Student: The target is a GAF domain-containing protein from an unclassified member of the Acidobacteriota, and the sequence may be only one domain of it. The binder is a 73-residue miniprotein.
Target: MARVIAEMVKDKPMDSALGNQVAGAIAKNFKVKPDEVAILKMAPTGRQLEFIVPEKLGKVGTIPMTSTNALAVRTARDRKAEFINNFTAATHPTVFEAVKLSKEAGDPIQKIVSVPVLAEGKTVGILQVSRKGKTTQAAGADFSAKDVEELNQIASALSKCLQTG
Starting binder: GKKRRIRSIDIDFNIKLNPNFREQADEVADYFIKEYVGPENVVSYKIIYKEVFELDDKKYIKITIIIYYIVED

Folding the sequences together gives this model.
Amino acid sequence: MARVIAEMVKDKPMDSALGNQVAGAIAKNFKVKPDEVAILKMAPTGRQLEFIVPEKLGKVGTIPMTSTNALAVRTARDRKAEFINNFTAATHPTVFEAVKLSKEAGDPIQKIVSVPVLAEGKTVGILQVSRKGKTTQAAGADFSAKDVEELNQIASALSKCLQTG
Amino acid sequence: GKKRRIRSIDIDFNIKLNPNFREQADEVADYFIKEYVGPENVVSYKIIYKEVFELDDKKYIKITIIIYYIVED
Repeated sequence: MARVIAEMVKDKPMDSALGNQVAGAIAKNFKVKPDEVAILKMAPTGRQLEFIVPEKLGKVGTIPMTSTNALAVRTARDRKAEFINNFTAATHPTVFEAVKLSKEAGDPIQKIVSVPVLAEGKTVGILQVSRKGKTTQAAGADFSAKDVEELNQIASALSKCLQTG
Repeated sequence: GKKRRIRSIDIDFNIKLNPNFREQADEVADYFIKEYVGPENVVSYKIIYKEVFELDDKKYIKITIIIYYIVED
């Protein structure tokens, strides 16, 4: 997979179109849905993270590096990959969904792998793969150190592309 | 049965400054509710609008989204 991604992004700056292609390939590799992959880029001043994927959030704004509760910020700051198989501690289900906040109730992230994209020892981006579900069991298989290793190899293939543009 | 508690999570976000930033703040809150908590667990949320500032040659308004949600032990 990392070799396929490296060829896909070769000599190209990361934009939303390329980001969506890369996210699609990652989703197929991890057998997750397209909305279970996120790609973020470190902004030029190093003070905020920009969403490449999902594009809709990228059009709206950014995550500041001062955020204390954003996993992407922790991954970028610590420069360490991690996985979490109990990301959303909330248990389900109750009749509270009768007060809907949106037209279509989505499933929360239950499991996530978050890896930094590093260039010259600095974070240039973040790559995340998640599994969503009503419960941890419904979200599918746990992530493991093998998944982190594989996603780290993909992240290495993206470093030059996320460093430029 | 199981014991229920109310928890909160604060999420900071920089919205690109434009006339619709309040509507966009609600959209961002909806996204993080869906992703981090799940809409069926949400009690309420609150958006604190903070300073307008310039960063990376663009203008932003900083917000903090506070999501209150139910956790069962």
How does the starting design sit?

Tutor: In the predicted complex, the binder's first strand runs beside the target's segment from Val60 to Pro64. Binder Asn14 pairs with target Thr62 backbone to backbone, and its side chain hydrogen-bonds Gln48 and Thr62. Binder Phe13 and Ile15 press on the same segment. The binder's first helix and the loop after it cover target loops from Phe87 to Ile109, while binder Leu55, Asp56 and Tyr60 meet Thr45, Arg47 and Gln48. The structures are computed, and so is every effect I describe: each is a structure prediction model's interface score, with no experiment behind it.

Student: The first round pairs glutamine in place of Glu40 with alanine in place of Asp56. Glu40, in a loop, only grazes target Phe96. The Asp56 side chain hydrogen-bonds Thr45 and Gln48. How does the pair compare with the parent?

Tutor: It is inferior by the score, so the parent stays. Ala56 keeps a faint touch on Thr45, Gln40 lightly meets Gly106 and Pro108, and binder Tyr60 loses its packing on Gln48. Alanine cannot make aspartate's side-chain hydrogen bonds, which probably contributes, but the swaps are not separated.

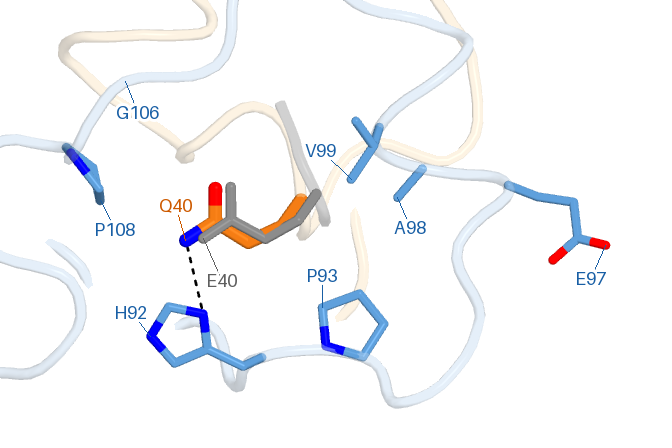
Glutamine in place of Glu40, near target His92, Pro93, Val99, Gly106 and Pro108; the old side chain is gray, the new one orange and the target blue. Each close-up shows one of several predicted models, with close polar atoms joined by dashes; the description keeps to bonds found in a majority of the models.

Student: Next, phenylalanine in place of Leu55, a strand residue lying against target Thr45, Arg47 and Gln48. Does a larger hydrophobic side chain help?

Tutor: By the score it is far inferior, and the parent is kept. The model no longer places the binder with confidence, so there are no new contacts to read. Phenylalanine's bulk may be a poor match for these polar neighbors.

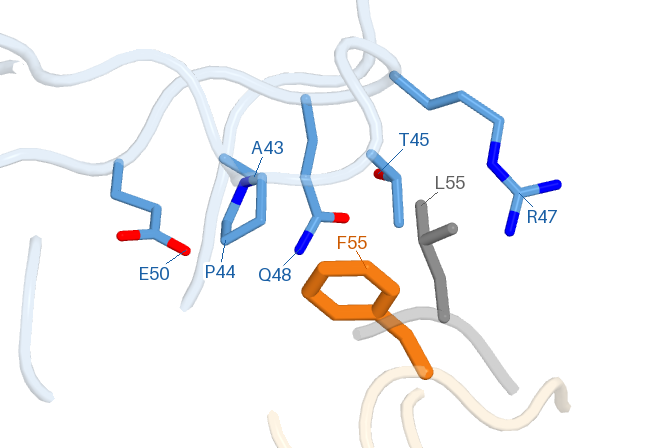
Phenylalanine in place of Leu55, with target Pro44, Thr45, Arg47 and Gln48.

Student: This round has glutamate in place of Asp56 and arginine in place of Tyr60. Asp56 holds Thr45 and Gln48, and Tyr60 packs on Gln48 and hydrogen-bonds it. Is the pair tolerated?

Tutor: No, the score puts it far below the parent, which remains. The predicted placement is again unreliable. Arginine gives up tyrosine's aromatic ring, and glutamate is longer than aspartate; either could matter, and the round cannot say which.

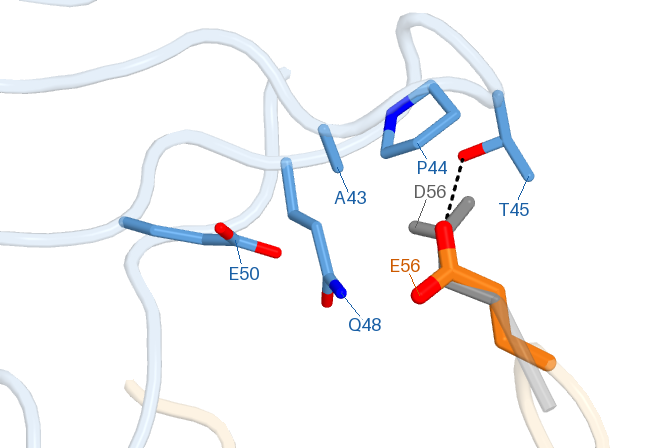
Glutamate in place of Asp56, with target Pro44, Thr45 and Gln48.

Student: Now tryptophan in place of Asp12, together with leucine in place of Asp56. Asp12 sits on the first strand against target Pro64, and Asp56 still has its hydrogen bonds to Thr45 and Gln48.

Tutor: This pair is far inferior by the score, and the parent carries on. No trustworthy pose comes out. Tryptophan is much bulkier than aspartate, and leucine cannot hydrogen-bond through its side chain, so both swaps are suspects.

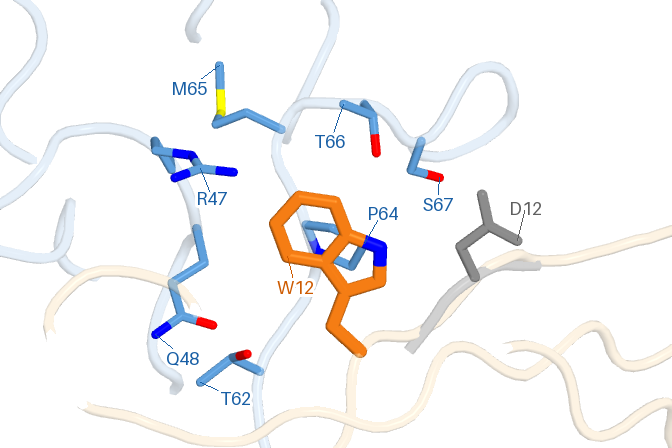
Tryptophan in place of Asp12, laid onto the earlier design's pose, with target Gln48, Thr62, Pro64 and Thr66.

Student: What about histidine in place of Asn14? That asparagine's side chain reaches Gln48 and Thr62, and its backbone pairs with Thr62.

Tutor: Far inferior by the score, so the parent is unchanged. The model loses confidence in where the binder sits. As a single swap, it does point at this position: histidine is polar too, but its larger ring may not fit where asparagine does.

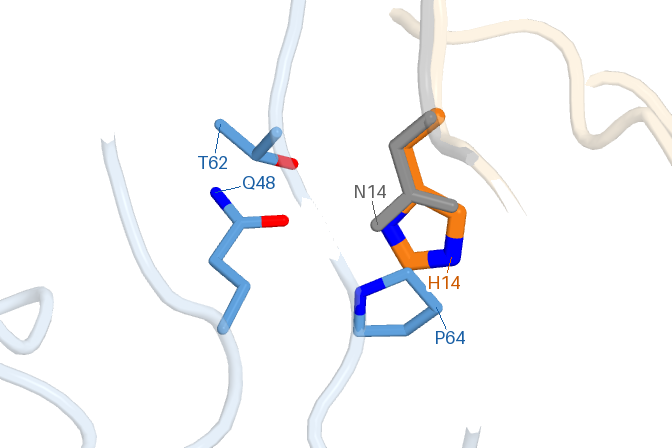
Histidine in place of Asn14, with target Gln48, Thr62 and Pro64.

Student: Then tyrosine in place of Asp12, the residue packed on Pro64, with nothing else altered?

Tutor: The score rates it far inferior, and the parent holds. Once more the pose is not dependable. Tyrosine, like tryptophan, is large and lacks aspartate's charge, so size or lost charge may be to blame.

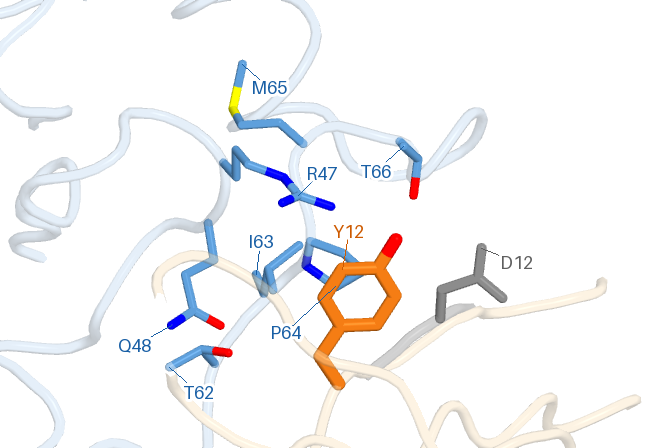
Tyrosine in place of Asp12, laid onto the earlier design's pose, with target Gln48, Thr62, Ile63 and Pro64.

Student: The next round puts isoleucine in place of both Asn14 and Leu55. The first contacts Gln48, Thr62 and Pro64; the second contacts Thr45, Arg47 and Gln48.

Tutor: That double swap is far inferior by the score; the parent stays. The binder has no settled position in the prediction. Isoleucine's side chain cannot replace asparagine's hydrogen bonds, a likely part of the loss, though Ile55 may share in it.

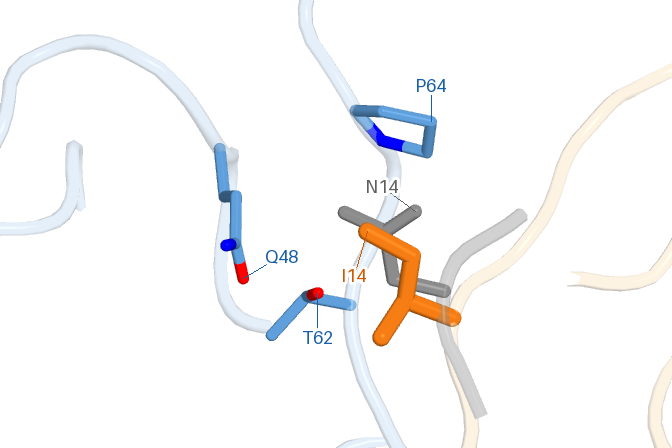
Isoleucine in place of Asn14, with target Gln48, Thr62 and Pro64.

Student: Methionine in place of Val43 and tyrosine in place of Leu55 come together now. Val43 has no steady contact with the target, while Leu55 lies on Thr45, Arg47 and Gln48.

Tutor: Also far inferior by the score, and the parent is retained. Here the pose shifts. Tyr55 still packs on Thr45 and Gln48, and Met43 grazes Val99, but the Asp56 side chain loses its hydrogen bonds to Thr45, and the Tyr36 backbone loses one to Thr88. The bulkier residue at 55 may be what disturbs the fit, though Met43 changes too.

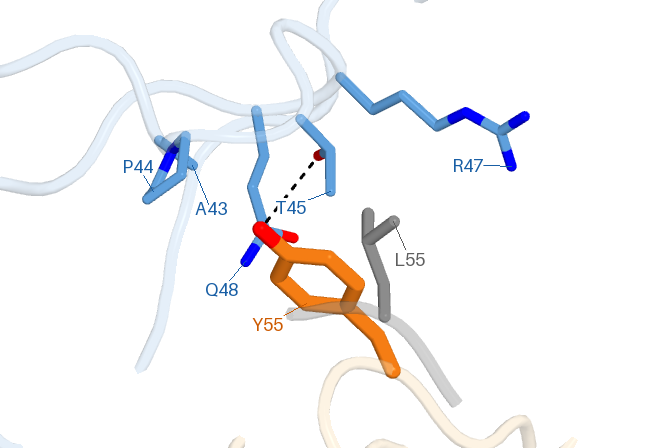
Tyrosine in place of Leu55, with target Pro44, Thr45, Arg47 and Gln48.

Student: Consider glutamate in place of Asn41 and also in place of Tyr60. Asn41 is a loop residue packed on target Ala90; Tyr60 is the one against Gln48.

Tutor: By the score the pair is far inferior, leaving the parent as it was. There is no reliable pose to inspect. Glutamate, like arginine earlier, removes the aromatic ring at 60, which may hurt, but the new charge at 41 cannot be excluded.

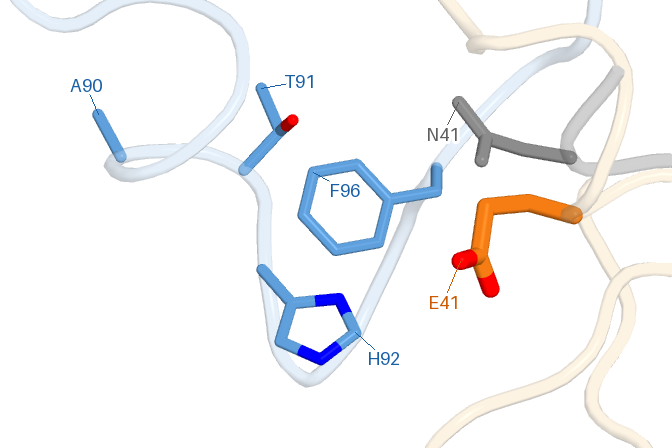
Glutamate in place of Asn41, with target Ala90, Thr91, His92 and Phe96.

Student: Here the swaps are glutamate in place of Asp30 and tyrosine in place of Glu40. Asp30, on the helix, only brushes Leu101 and Ser102, and Glu40 only grazes Phe96.

Tutor: This pair is superior by the score and becomes the new parent. Glu30 now packs on Leu101. Tyr40 packs on Pro93, and its backbone hydrogen-bonds Thr94. Binder Val42 and Tyr45 also gain packing on Val99. A longer side chain at 30 and an aromatic ring beside a proline at 40 both plausibly help, but their shares are unknown.

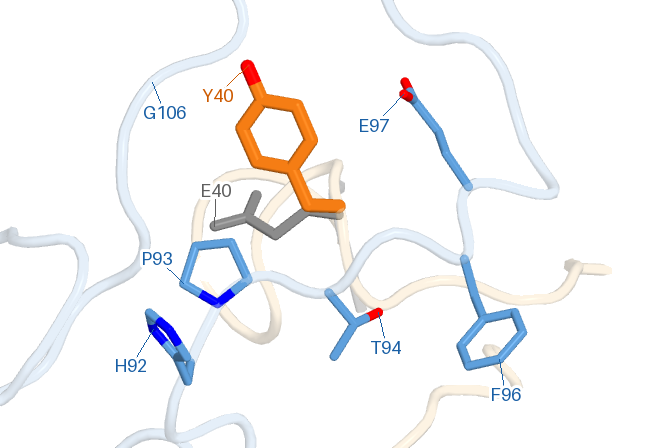
Tyrosine in place of Glu40, with target His92, Pro93, Thr94 and Phe96.

Student: Back to Leu55, which in this parent packs on Arg47 and Gln48. What does aspartate do in its place?

Tutor: It is superior by the score, so the parent now carries Asp55. The new side chain forms a salt bridge with Arg47 and hydrogen-bonds Thr45 and Gln48. Neighboring Asp56 loses its hydrogen bonds to Thr45, and Ile9 its packing on Asn69. A negative charge facing a positive one is the likely gain.

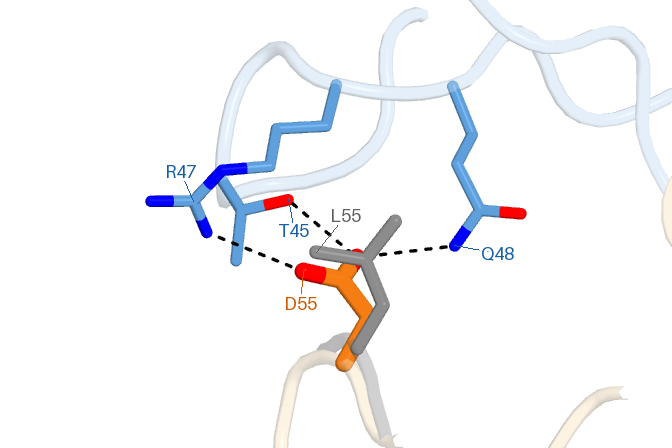
Aspartate in place of Leu55, with target Thr45, Arg47 and Gln48.

Student: And glutamate in place of Ile15, the first-strand residue packed on target Val60?

Tutor: Far inferior by the score; the parent keeps Ile15. The predicted placement falls apart. A charged side chain is probably unwelcome against nonpolar valine.

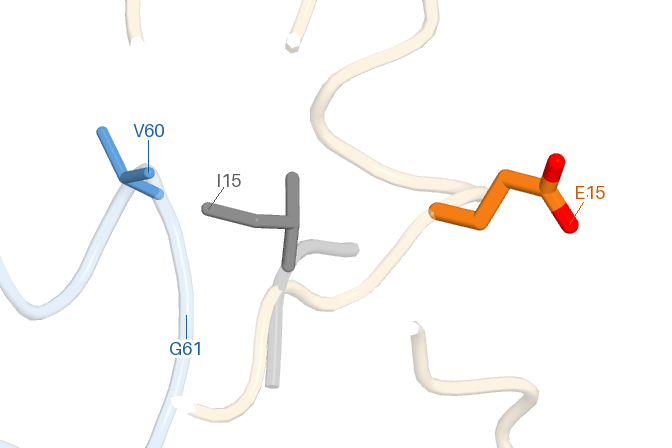
Glutamate in place of Ile15, laid onto the earlier design's pose, with target Val60 and Gly61.

Student: Serine in place of Val71 is next. That valine, near the binder's end, makes only slight contact with Ala89.

Tutor: The two are about level by the score, and the parent is not replaced. Ser71 touches Ala89 just as lightly, though Tyr31 loses its packing on Pro54. With so little contact at 71 to begin with, a small effect is unsurprising.

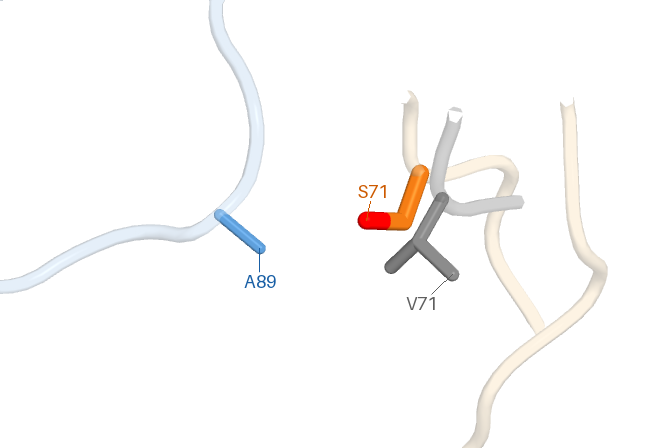
Serine in place of Val71, with target Ala89.

Student: This round joins leucine in place of Phe13 with serine in place of Lys34. Phe13 spans target Val60, Gly61, Thr62 and Ile63; Lys34 packs on Leu101 and Ala105.

Tutor: The pair is inferior by the score, and the parent stands. Leu13 packs only on Ile63, and Ser34 lightly meets Gly106, Asp107 and Pro108. Tyr60 gains a hydrogen bond to Gln48, but Asp12 loses Pro64 and Tyr31 loses Pro54. Leucine's smaller side chain probably covers less, although Ser34 may add to the deficit.

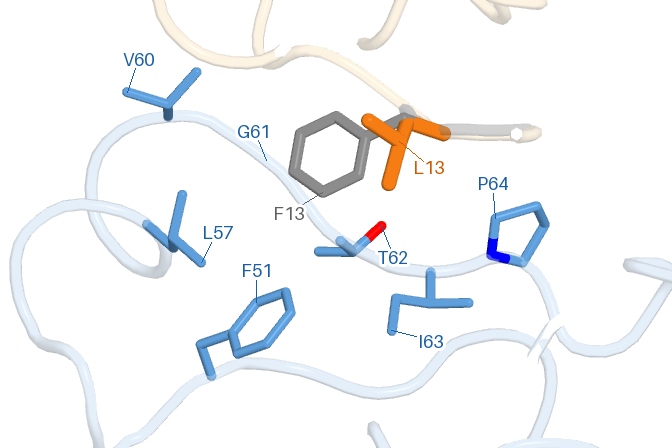
Leucine in place of Phe13, with target Val60, Gly61, Thr62 and Ile63.

Student: Now threonine in place of Lys34 and leucine in place of Glu35. Lys34 lies on Leu101 and Ala105. Glu35 packs on Ile109, pairs with it backbone to backbone, and forms a salt bridge with Lys132.

Tutor: Superior by the score, and carried forward as the parent. Thr34 packs on Gly106. Leu35 gives up the salt bridge but keeps both its packing and its backbone pairing with Ile109, while Tyr40 gains packing on Lys134. Leucine may suit nonpolar Ile109 better, but this round does not isolate either swap.

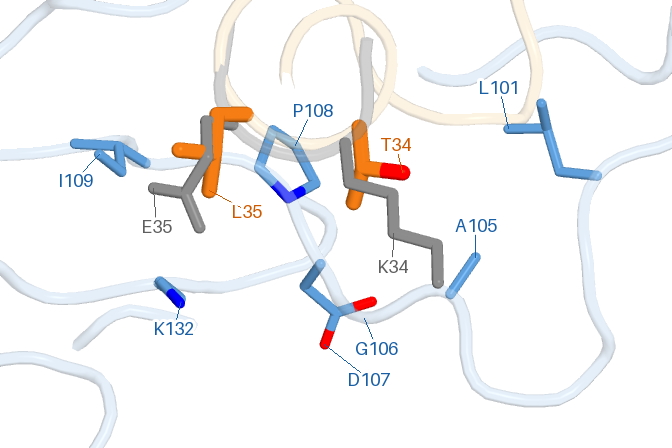
Threonine in place of Lys34 and leucine in place of Glu35, with target Leu101, Gly106, Ile109 and Lys132.

Student: Does isoleucine in place of Leu35, with valine in place of Tyr36, change much? Leu35 is on Ile109. Tyr36 packs on Phe87, and its backbone bonds Thr88 and Ala89.

Tutor: Hardly; by the score it is neither superior nor inferior, and the parent remains. Ile35 keeps leucine's contacts. Val36 keeps only the backbone bond to Thr88, Tyr40 moves its packing from Pro93 to Val95, and Asn41 loses Ala90. The contacts alone don't explain why such losses cost so little.

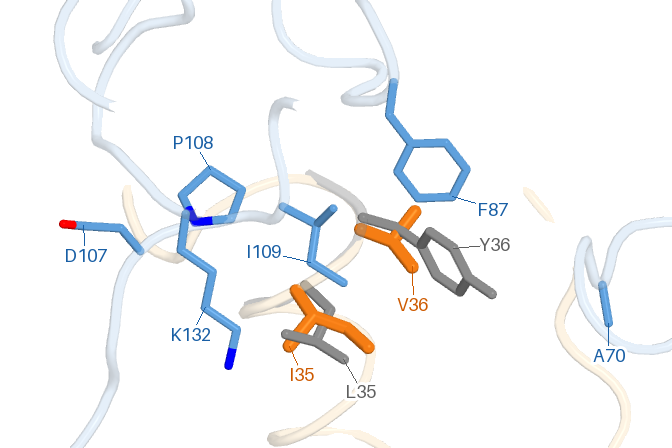
Isoleucine in place of Leu35 and valine in place of Tyr36, with target Phe87, Ile109 and Lys132.

Student: And lysine in place of Thr34, which restores the starting residue while Leu35 stays?

Tutor: It is inferior by the score, so the parent keeps Thr34. Lys34 finds no steady partner, and Glu30 loses its packing on Ser102 and its hydrogen bonds there. The compact threonine seems the better fit beside Gly106, and this swap isolates that preference with Leu35 present.

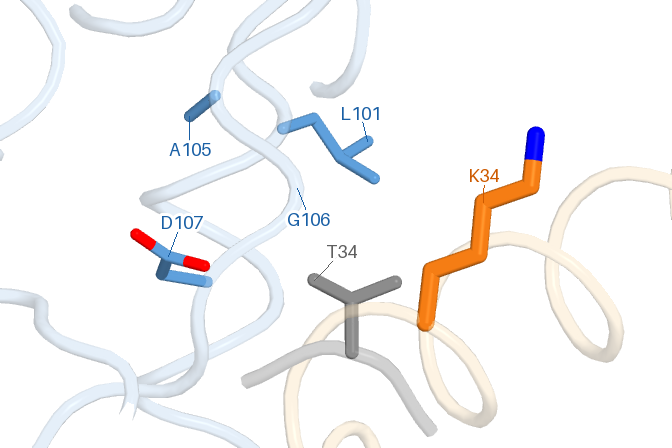
Lysine in place of Thr34, with target Leu101, Ala105, Gly106 and Asp107.

Student: So which design ends up best?

Tutor: The parent with Glu30, Thr34, Leu35, Tyr40 and Asp55. It is far superior to the starting design by the score, with a confidently predicted interface.
Final binder: GKKRRIRSIDIDFNIKLNPNFREQADEVAEYFITLYVGPYNVVSYKIIYKEVFEDDDKKYIKITIIIYYIVED

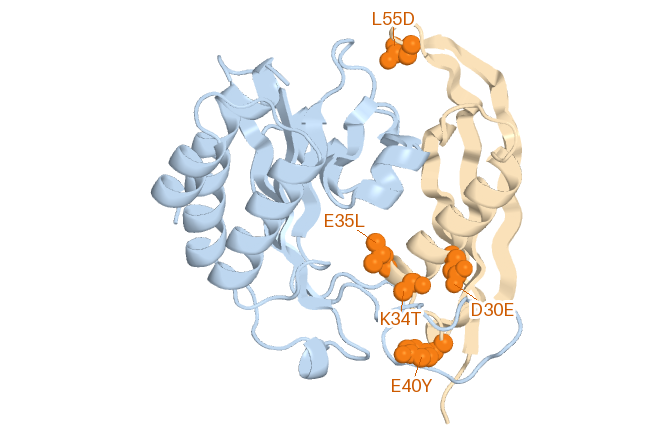
The whole final complex, with the target pale blue, the binder pale orange and the side chains that differ from the start as orange spheres.

Student: What, then, does this target want from a binder?

Tutor: The predictions favor a first strand kept as it is. Asn14 should stay, a compact polar residue against Gln48 and Thr62; Asp12 should not become a large aromatic; and Ile15 should stay nonpolar against Val60. Phe13 probably earns its place too, though its only test includes another swap.

Beside Arg47, position 55 favors aspartate, whereas phenylalanine alone, and isoleucine or tyrosine in company, all fare badly. Asp56 and Tyr60 look worth keeping, but every test of them is paired, and Asp56 matters less clearly once Asp55 takes over Thr45.

On the helix, the predictions favor compact threonine over lysine at 34 and a nonpolar residue at 35, where leucine and isoleucine look similar. Glutamate at 30 and tyrosine at 40 are favored as a pair, reaching Leu101 and Ser102, and Pro93 and Lys134. Position 71 seems free to vary. Above all, avoid bulk or charge where the contact is small or nonpolar, and place a negative charge where Arg47 can meet it. Whether any of these designs really binds remains unknown.